# A nanobody against a Flavobacterium T9SS sorting domain protein

The target is a T9SS type A sorting domain-containing protein from Flavobacterium sp., possibly a single domain of it: LSTNSFMTEALTVSPNPAQTHFTLSGGQAMHYTLYTLTGGWVSEGELTADSRTVSVVGLAPGVYLLALETEGLQQTVKVVVAP

The starting binder is a 126-residue nanobody: EVQLQASGGGLVQAGGSLRLSCAASGRTDSLYRMAWFRQAPGKEREFVTAIYWRSGYTSYTDSVKGRFTISRDNAKNTVYLEMNSLKPEDTAVYYCATALRGGGFSYSSEESYDYWGQGTQVTVSS

Computed backbone of the complex, before any changes:
Amino acid sequence: LSTNSFMTEALTVSPNPAQTHFTLSGGQAMHYTLYTLTGGWVSEGELTADSRTVSVVGLAPGVYLLALETEGLQQTVKVVVAP
Amino acid sequence: EVQLQASGGGLVQAGGSLRLSCAASGRTDSLYRMAWFRQAPGKEREFVTAIYWRSGYTSYTDSVKGRFTISRDNAKNTVYLEMNSLKPEDTAVYYCATALRGGGFSYSSEESYDYWGQGTQVTVSS
Repeated sequence: LSTNSFMTEALTVSPNPAQTHFTLSGGQAMHYTLYTLTGGWVSEGELTADSRTVSVVGLAPGVYLLALETEGLQQTVKVVVAP
Repeated sequence: EVQLQASGGGLVQAGGSLRLSCAASGRTDSLYRMAWFRQAPGKEREFVTAIYWRSGYTSYTDSVKGRFTISRDNAKNTVYLEMNSLKPEDTAVYYCATALRGGGFSYSSEESYDYWGQGTQVTVSS
């Protein structure tokens, strides 16, 4: 599917597993969409240089897929939500 | 299945304005991102602008920033492209496209769009 690589900065999601939130490293503006493992939409929003935290409060424990989009690149990251 | 109908093209003099529309029908409950692309004669089709259906977030290619505005009407399943200060180099067939989910490719890649309209011709004379 996606074969993209990030261009200049290492990208990490932490903490993972997440209890209340996770933070995406780096500074590139991008659009995120969080899906359940079965493809159900959970949430979406923008990540900017100054705001890179996504809340998982209220989500059932389990595996989620974080789709990240920017001009020219796309990546999907697995995020685990812990009890 | 989604059907897209683009309209609003025409002939206009440089400096003029046009408004394009793209109406979606069929399975429209899953619209995720809609975009306009354009193809000038002898050129590859290129990204112009996109809008995320739920959030309203927009992106534009550099050459149209400040001149073009994308918007949406969720109730009518329609996106619009307001084109101002038109230049001869904006002459192209304009295509609308939609993606039903994120993931796969970036918003500027043709491969990220699942359904495409037939296009509407915009001609800007000098």

The site spans target strands carrying His31, Thr33, Tyr35, Glu44, Glu46 and Glu69, along with Trp41 and the stretch from Thr70 to Gln74. It mixes acidic and aromatic side chains, and all three nanobody CDR loops reach it. Numbering is sequential along each chain and follows no antibody scheme.

All structures and binding effects here come from computation, not experiment. Each candidate is compared with the baseline, the best design so far.

## Contacts across the three loops

Binder Ser55 in CDR2 only grazes the target's His31 and Glu44, so what happens when S55K puts a positive charge there? The candidate comes out far behind in the prediction, with no reliable bound arrangement. Lysine might seem a natural partner for glutamate, but this spot may lack room for a long side chain.

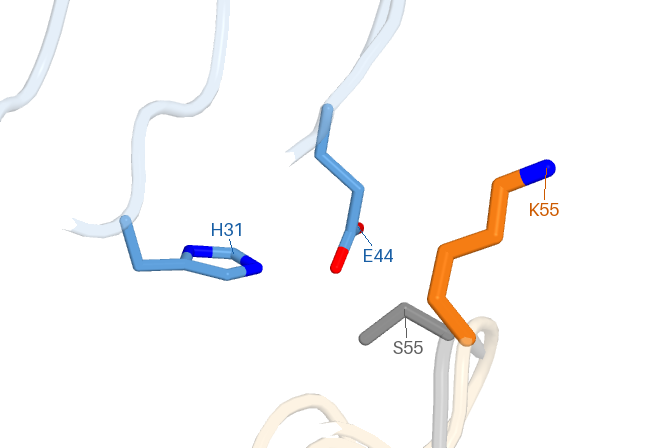
S55K is overlaid on the baseline pose near His31 and Glu44, with the old side chain gray, the new one orange and target residues blue. These views use one predicted model apiece and draw its polar contacts as dashes; some don't hold up in repeat predictions, and the text doesn't count them.

What does F105Y do in CDR3, where Phe105 brushes the target's Glu69 and Gln74? Predicted binding is about the same, so the baseline stays. Tyrosine makes the same faint contacts, and its hydroxyl appears to find no partner.

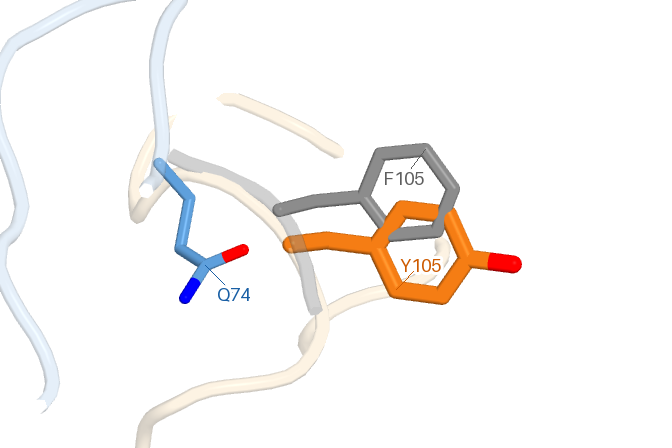
F105Y is shown near target Gln74.

Tyr32 in CDR1 rests against the target's Thr33 and Glu69 and hydrogen-bonds to both; what follows when Y32F removes its hydroxyl? The mutation is predicted to diminish binding sharply, and the complex cannot be modelled with confidence. Since the ring remains, the lost hydrogen bonds are the likely cause.

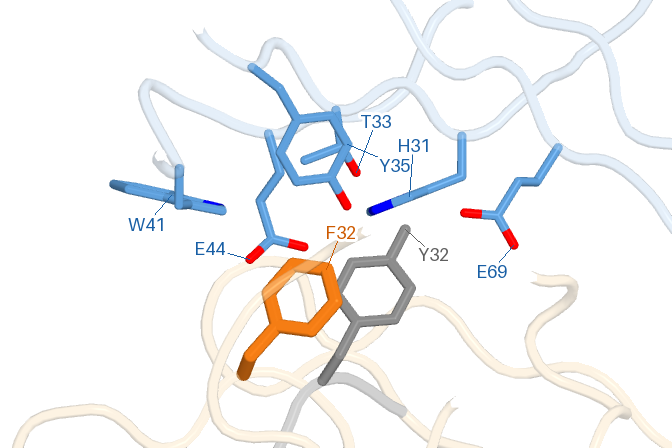
Y32F is shown with target residues including Thr33 and Glu69.

How does Y57A fare in CDR2, where Tyr57 lies against the target's Glu46? It comes out far behind in the prediction, and no dependable pose emerges. A methyl group probably cannot cover the surface that the ring did.

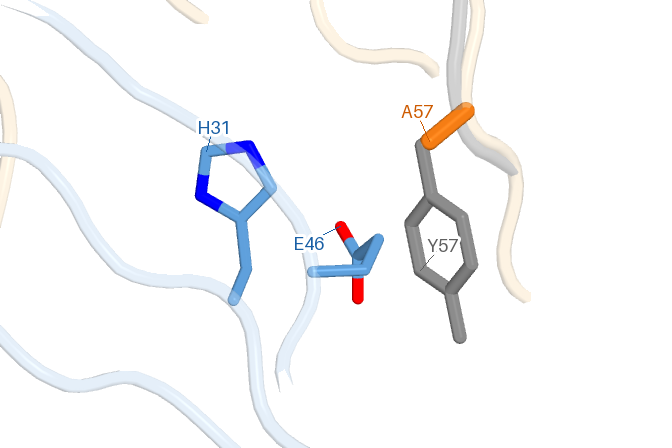
Y57A is overlaid on the baseline pose beside target His31 and Glu46.

Tyr52, also in CDR2, leans on the target's His31 and hydrogen-bonds to Glu69, so what does Y52F bring? The candidate comes out level in the prediction and is not kept. Phenylalanine contacts both target residues without the hydrogen bond. Binder Ser55 and Tyr57 also engage His31, and framework Phe47 meets the target's Glu71, which may offset the loss.

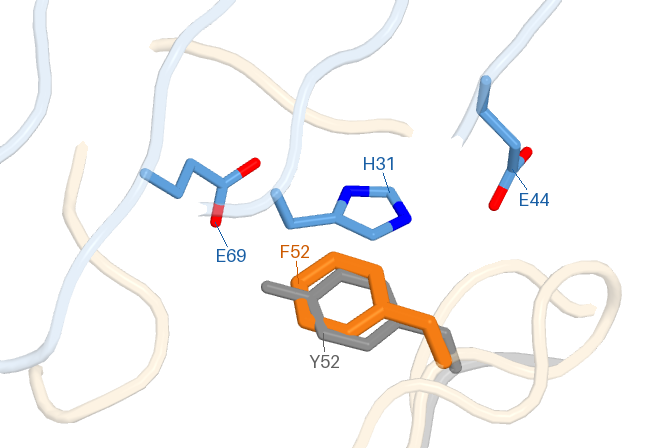
Y52F is shown with target His31, Glu44 and Glu69.

What about R101K, which exchanges one positive side chain for another where CDR3 presses on the target's Tyr35? It is predicted to diminish binding greatly, leaving the nanobody's placement uncertain. Charge alone seems insufficient: arginine's flat guanidinium group can lie against a ring and donate several hydrogen bonds, which lysine imitates poorly.

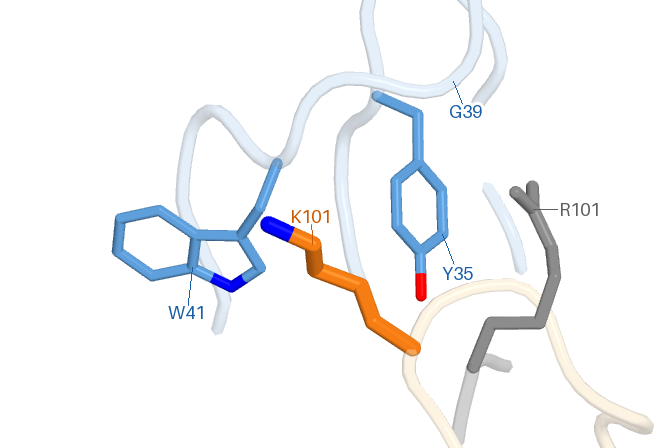
R101K is overlaid on the baseline pose near target Tyr35, Gly39 and Trp41.

Returning to binder Tyr52 and its contacts with the target's His31 and Glu69, what does Y52S do? This candidate comes out far behind in the prediction, without a credible pose. Serine keeps a hydroxyl and phenylalanine keeps the ring, so together they suggest that the ring matters most here.

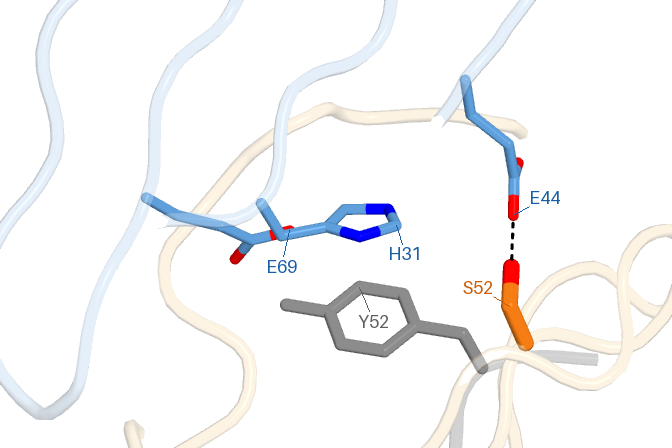
Y52S is shown with target His31, Glu44 and Glu69.

## CDR3 along the target's Tyr35 and Glu71

Binder Gly102 hydrogen-bonds through its backbone to the target's Tyr35; what happens when G102A adds a methyl group? The mutation is predicted to boost binding and joins the baseline. Alanine keeps the bond and also nestles against Tyr35, while binder Ser108 gains contact with target Glu71. The methyl probably fills a small gap and may steady the loop.

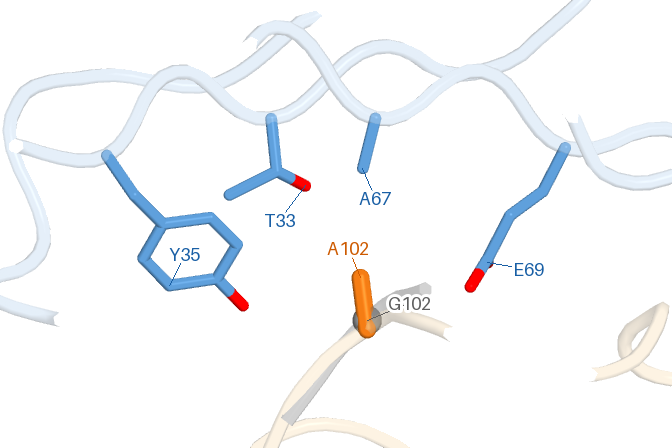
G102A is shown with target Thr33, Tyr35, Ala67 and Glu69.

On this baseline Phe105 still skims the target's Glu69 and Gln74, so how does F105Y fare now? Predicted binding is again essentially unchanged, and phenylalanine stays. The contacts remain marginal with either ring.

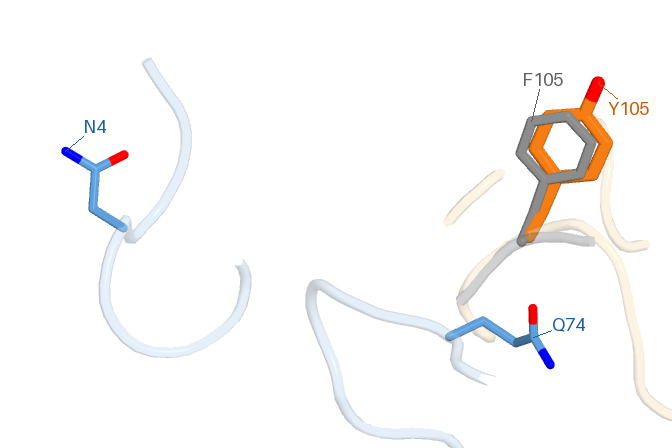
F105Y is shown with target Asn4 and Gln74.

Binder Ser108 touches the target's Glu71 and hydrogen-bonds to its backbone; what comes of removing the side chain with S108G? The candidate comes out ahead in the prediction and becomes the baseline, now G102A+S108G. Gly108 bonds to Glu71 backbone to backbone. Binder Phe47 and Thr61 also engage Glu71, and Tyr32 picks up a hydrogen bond to target Glu69. Glycine's small size and flexibility may let the chains settle closer.

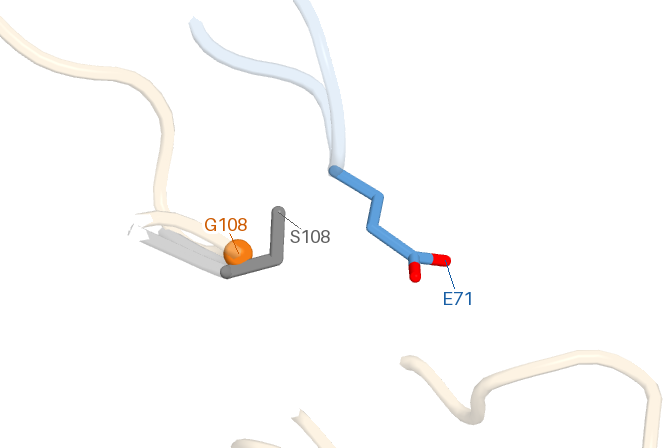
S108G is shown beside target Glu71.

Next door, Tyr107 lies along the target's Glu69, Thr70 and Glu71, hydrogen-bonding to the backbone of the latter two. What is the effect of Y107S? It is predicted to diminish binding severely, and no trustworthy complex results. Serine could still form backbone bonds, so the missing ring is the likelier explanation.

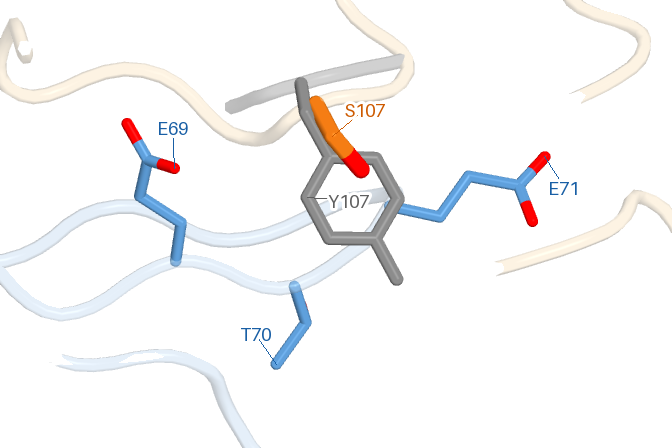
Y107S is overlaid on the baseline pose beside target Glu69, Thr70 and Glu71.

And how does Y107D fare against those same three target residues? It too comes out far behind in the prediction, with its pose unresolved. A negative charge near two glutamates may be unwelcome, but the serine result suggests that losing the ring is enough.

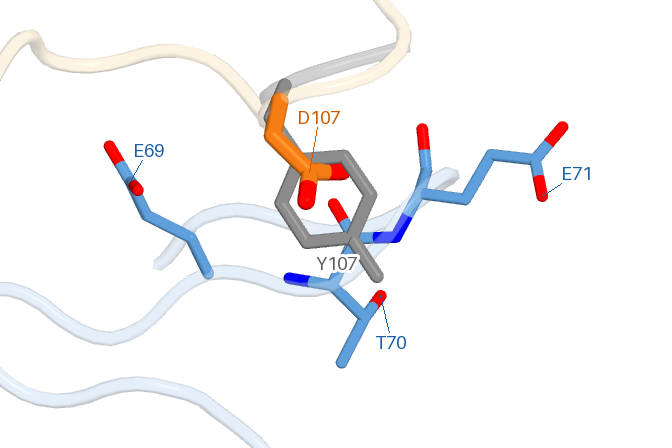
Y107D is overlaid on the baseline pose beside target Glu69, Thr70 and Glu71.

## CDR1 and CDR2 on the target's strands

Binder Tyr32 now sits against the target's Thr33 and hydrogen-bonds to it and to Glu69; what does Y32I do? The candidate comes out far behind in the prediction and has no convincing placement. Like phenylalanine, isoleucine offers hydrophobic bulk but cannot make those bonds.

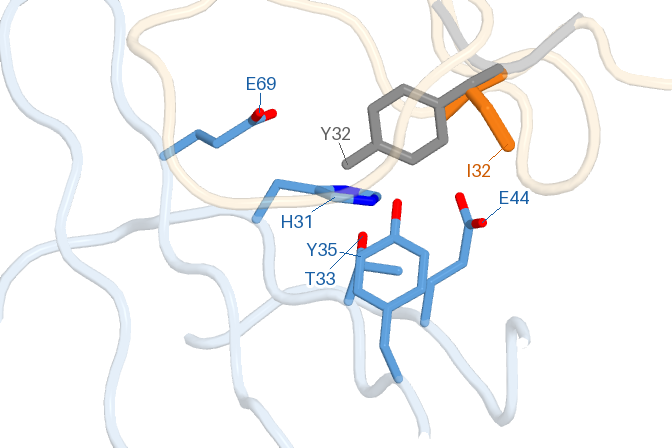
Y32I is overlaid on the baseline pose near target Thr33, Tyr35 and Glu69.

What if Y32T instead offers the target's Thr33 and Glu69 a hydroxyl on a short side chain? This is also predicted to diminish binding steeply, again without a reliable pose. The three replacements suggest that the position needs a hydroxyl held at tyrosine's reach.

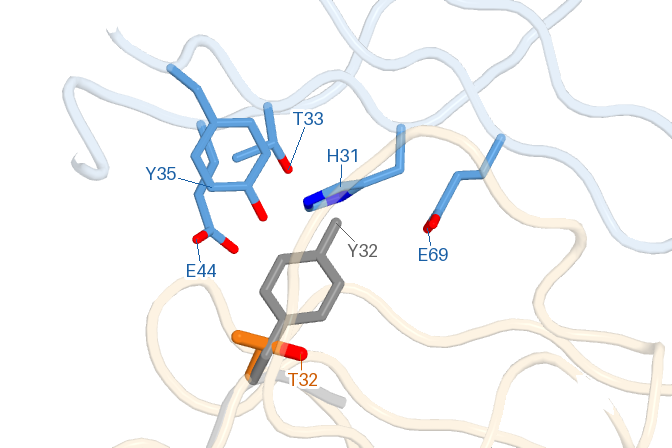
Y32T is overlaid on the baseline pose near target Thr33, Tyr35 and Glu69.

Arg54 in CDR2 rests on the target's Trp41, so what does R54Y change? The prediction comes out about even, and arginine stays. Tyrosine contacts both Trp41 and target Glu44, suggesting that a broad, flat side chain serves here with or without charge.

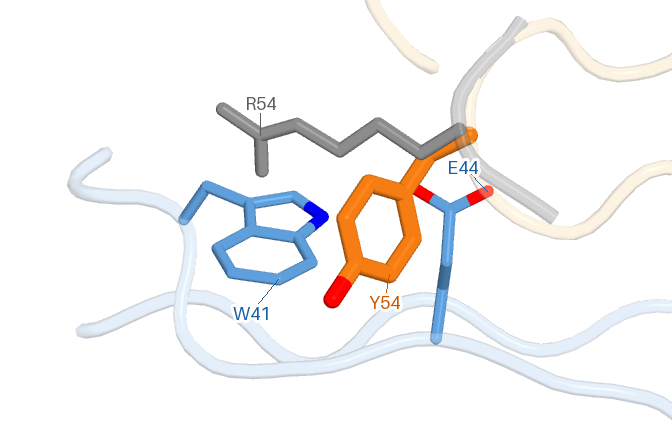
R54Y is shown with target Trp41 and Glu44.

How does Y57F alter matters where binder Tyr57 meets the target's Glu46? Predicted binding holds roughly steady, and the baseline stands. Phenylalanine lies against target His31 as well as Glu46. Set beside the alanine result, this points to the ring as the useful part.

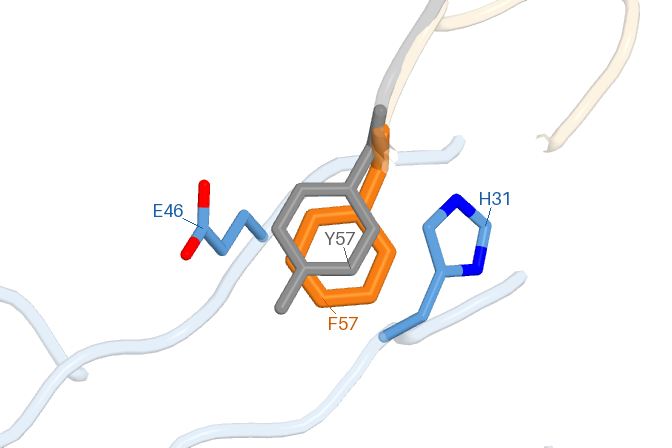
Y57F is shown with target His31 and Glu46.

## CDR3 near the target's Gln74

Binder Gly104 makes only glancing contact with the target's Gln74; what happens with G104Q? The mutation is predicted to boost binding and is carried forward. Glutamine also just grazes Gln74, so its contacts do not explain the gain.

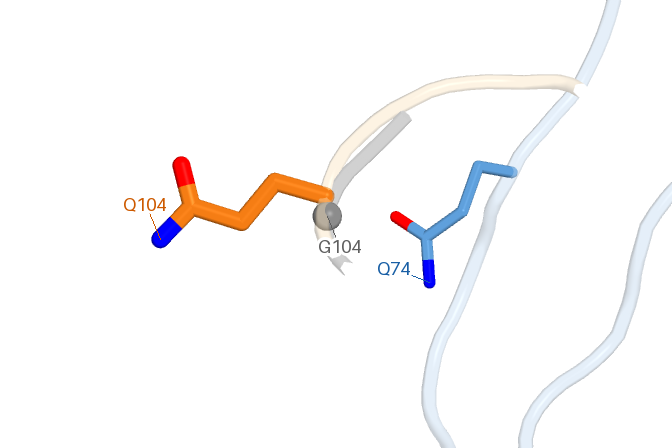
G104Q is shown near target Gln74.

## The interface as a whole

The best design, G102A+G104Q+S108G, comes out far ahead of the start in the prediction and has a confidently modelled interface: EVQLQASGGGLVQAGGSLRLSCAASGRTDSLYRMAWFRQAPGKEREFVTAIYWRSGYTSYTDSVKGRFTISRDNAKNTVYLEMNSLKPEDTAVYYCATALRAGQFSYGSEESYDYWGQGTQVTVSS

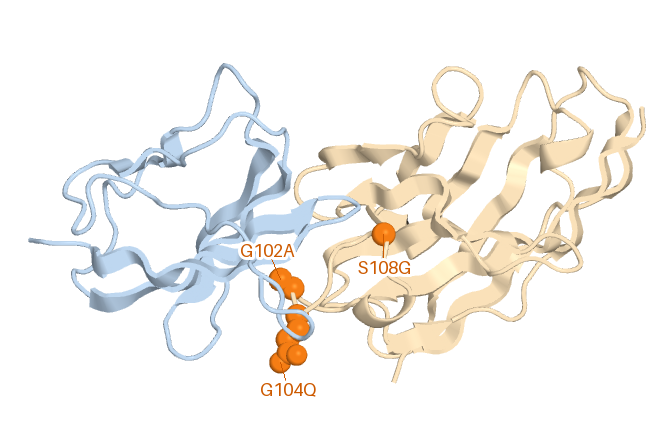
The final complex is shown with the target pale blue, the binder pale orange and the mutated side chains as orange spheres.

What does this target want from a binder? The predictions favor tyrosine at binder position 32, bonding to the target's Thr33 and Glu69, and aromatic rings at 52 and 57 against His31 and Glu46, with their hydroxyls optional. Position 54 accepts arginine or tyrosine against target Trp41. In the final model, binder Arg54 and Arg33 form salt bridges with target Glu44 and Glu69 respectively, although Arg33 goes untested.

In CDR3, the predictions favor Arg101 and Ala102 against the target's Tyr35, Tyr107 along its Glu69 to Glu71, and Gly108 pairing with the backbone of Glu71. They also prefer glutamine to glycine at 104, for unclear reasons, while 105 takes phenylalanine or tyrosine.

They argue against replacing binder Tyr32, trading the rings at 52, 57 or 107 for small side chains, and placing lysine at 55 or 101. Acidic as this site is, the modelled interface seems to depend more on shape and well-placed hydrogen bonds than on positive charge alone.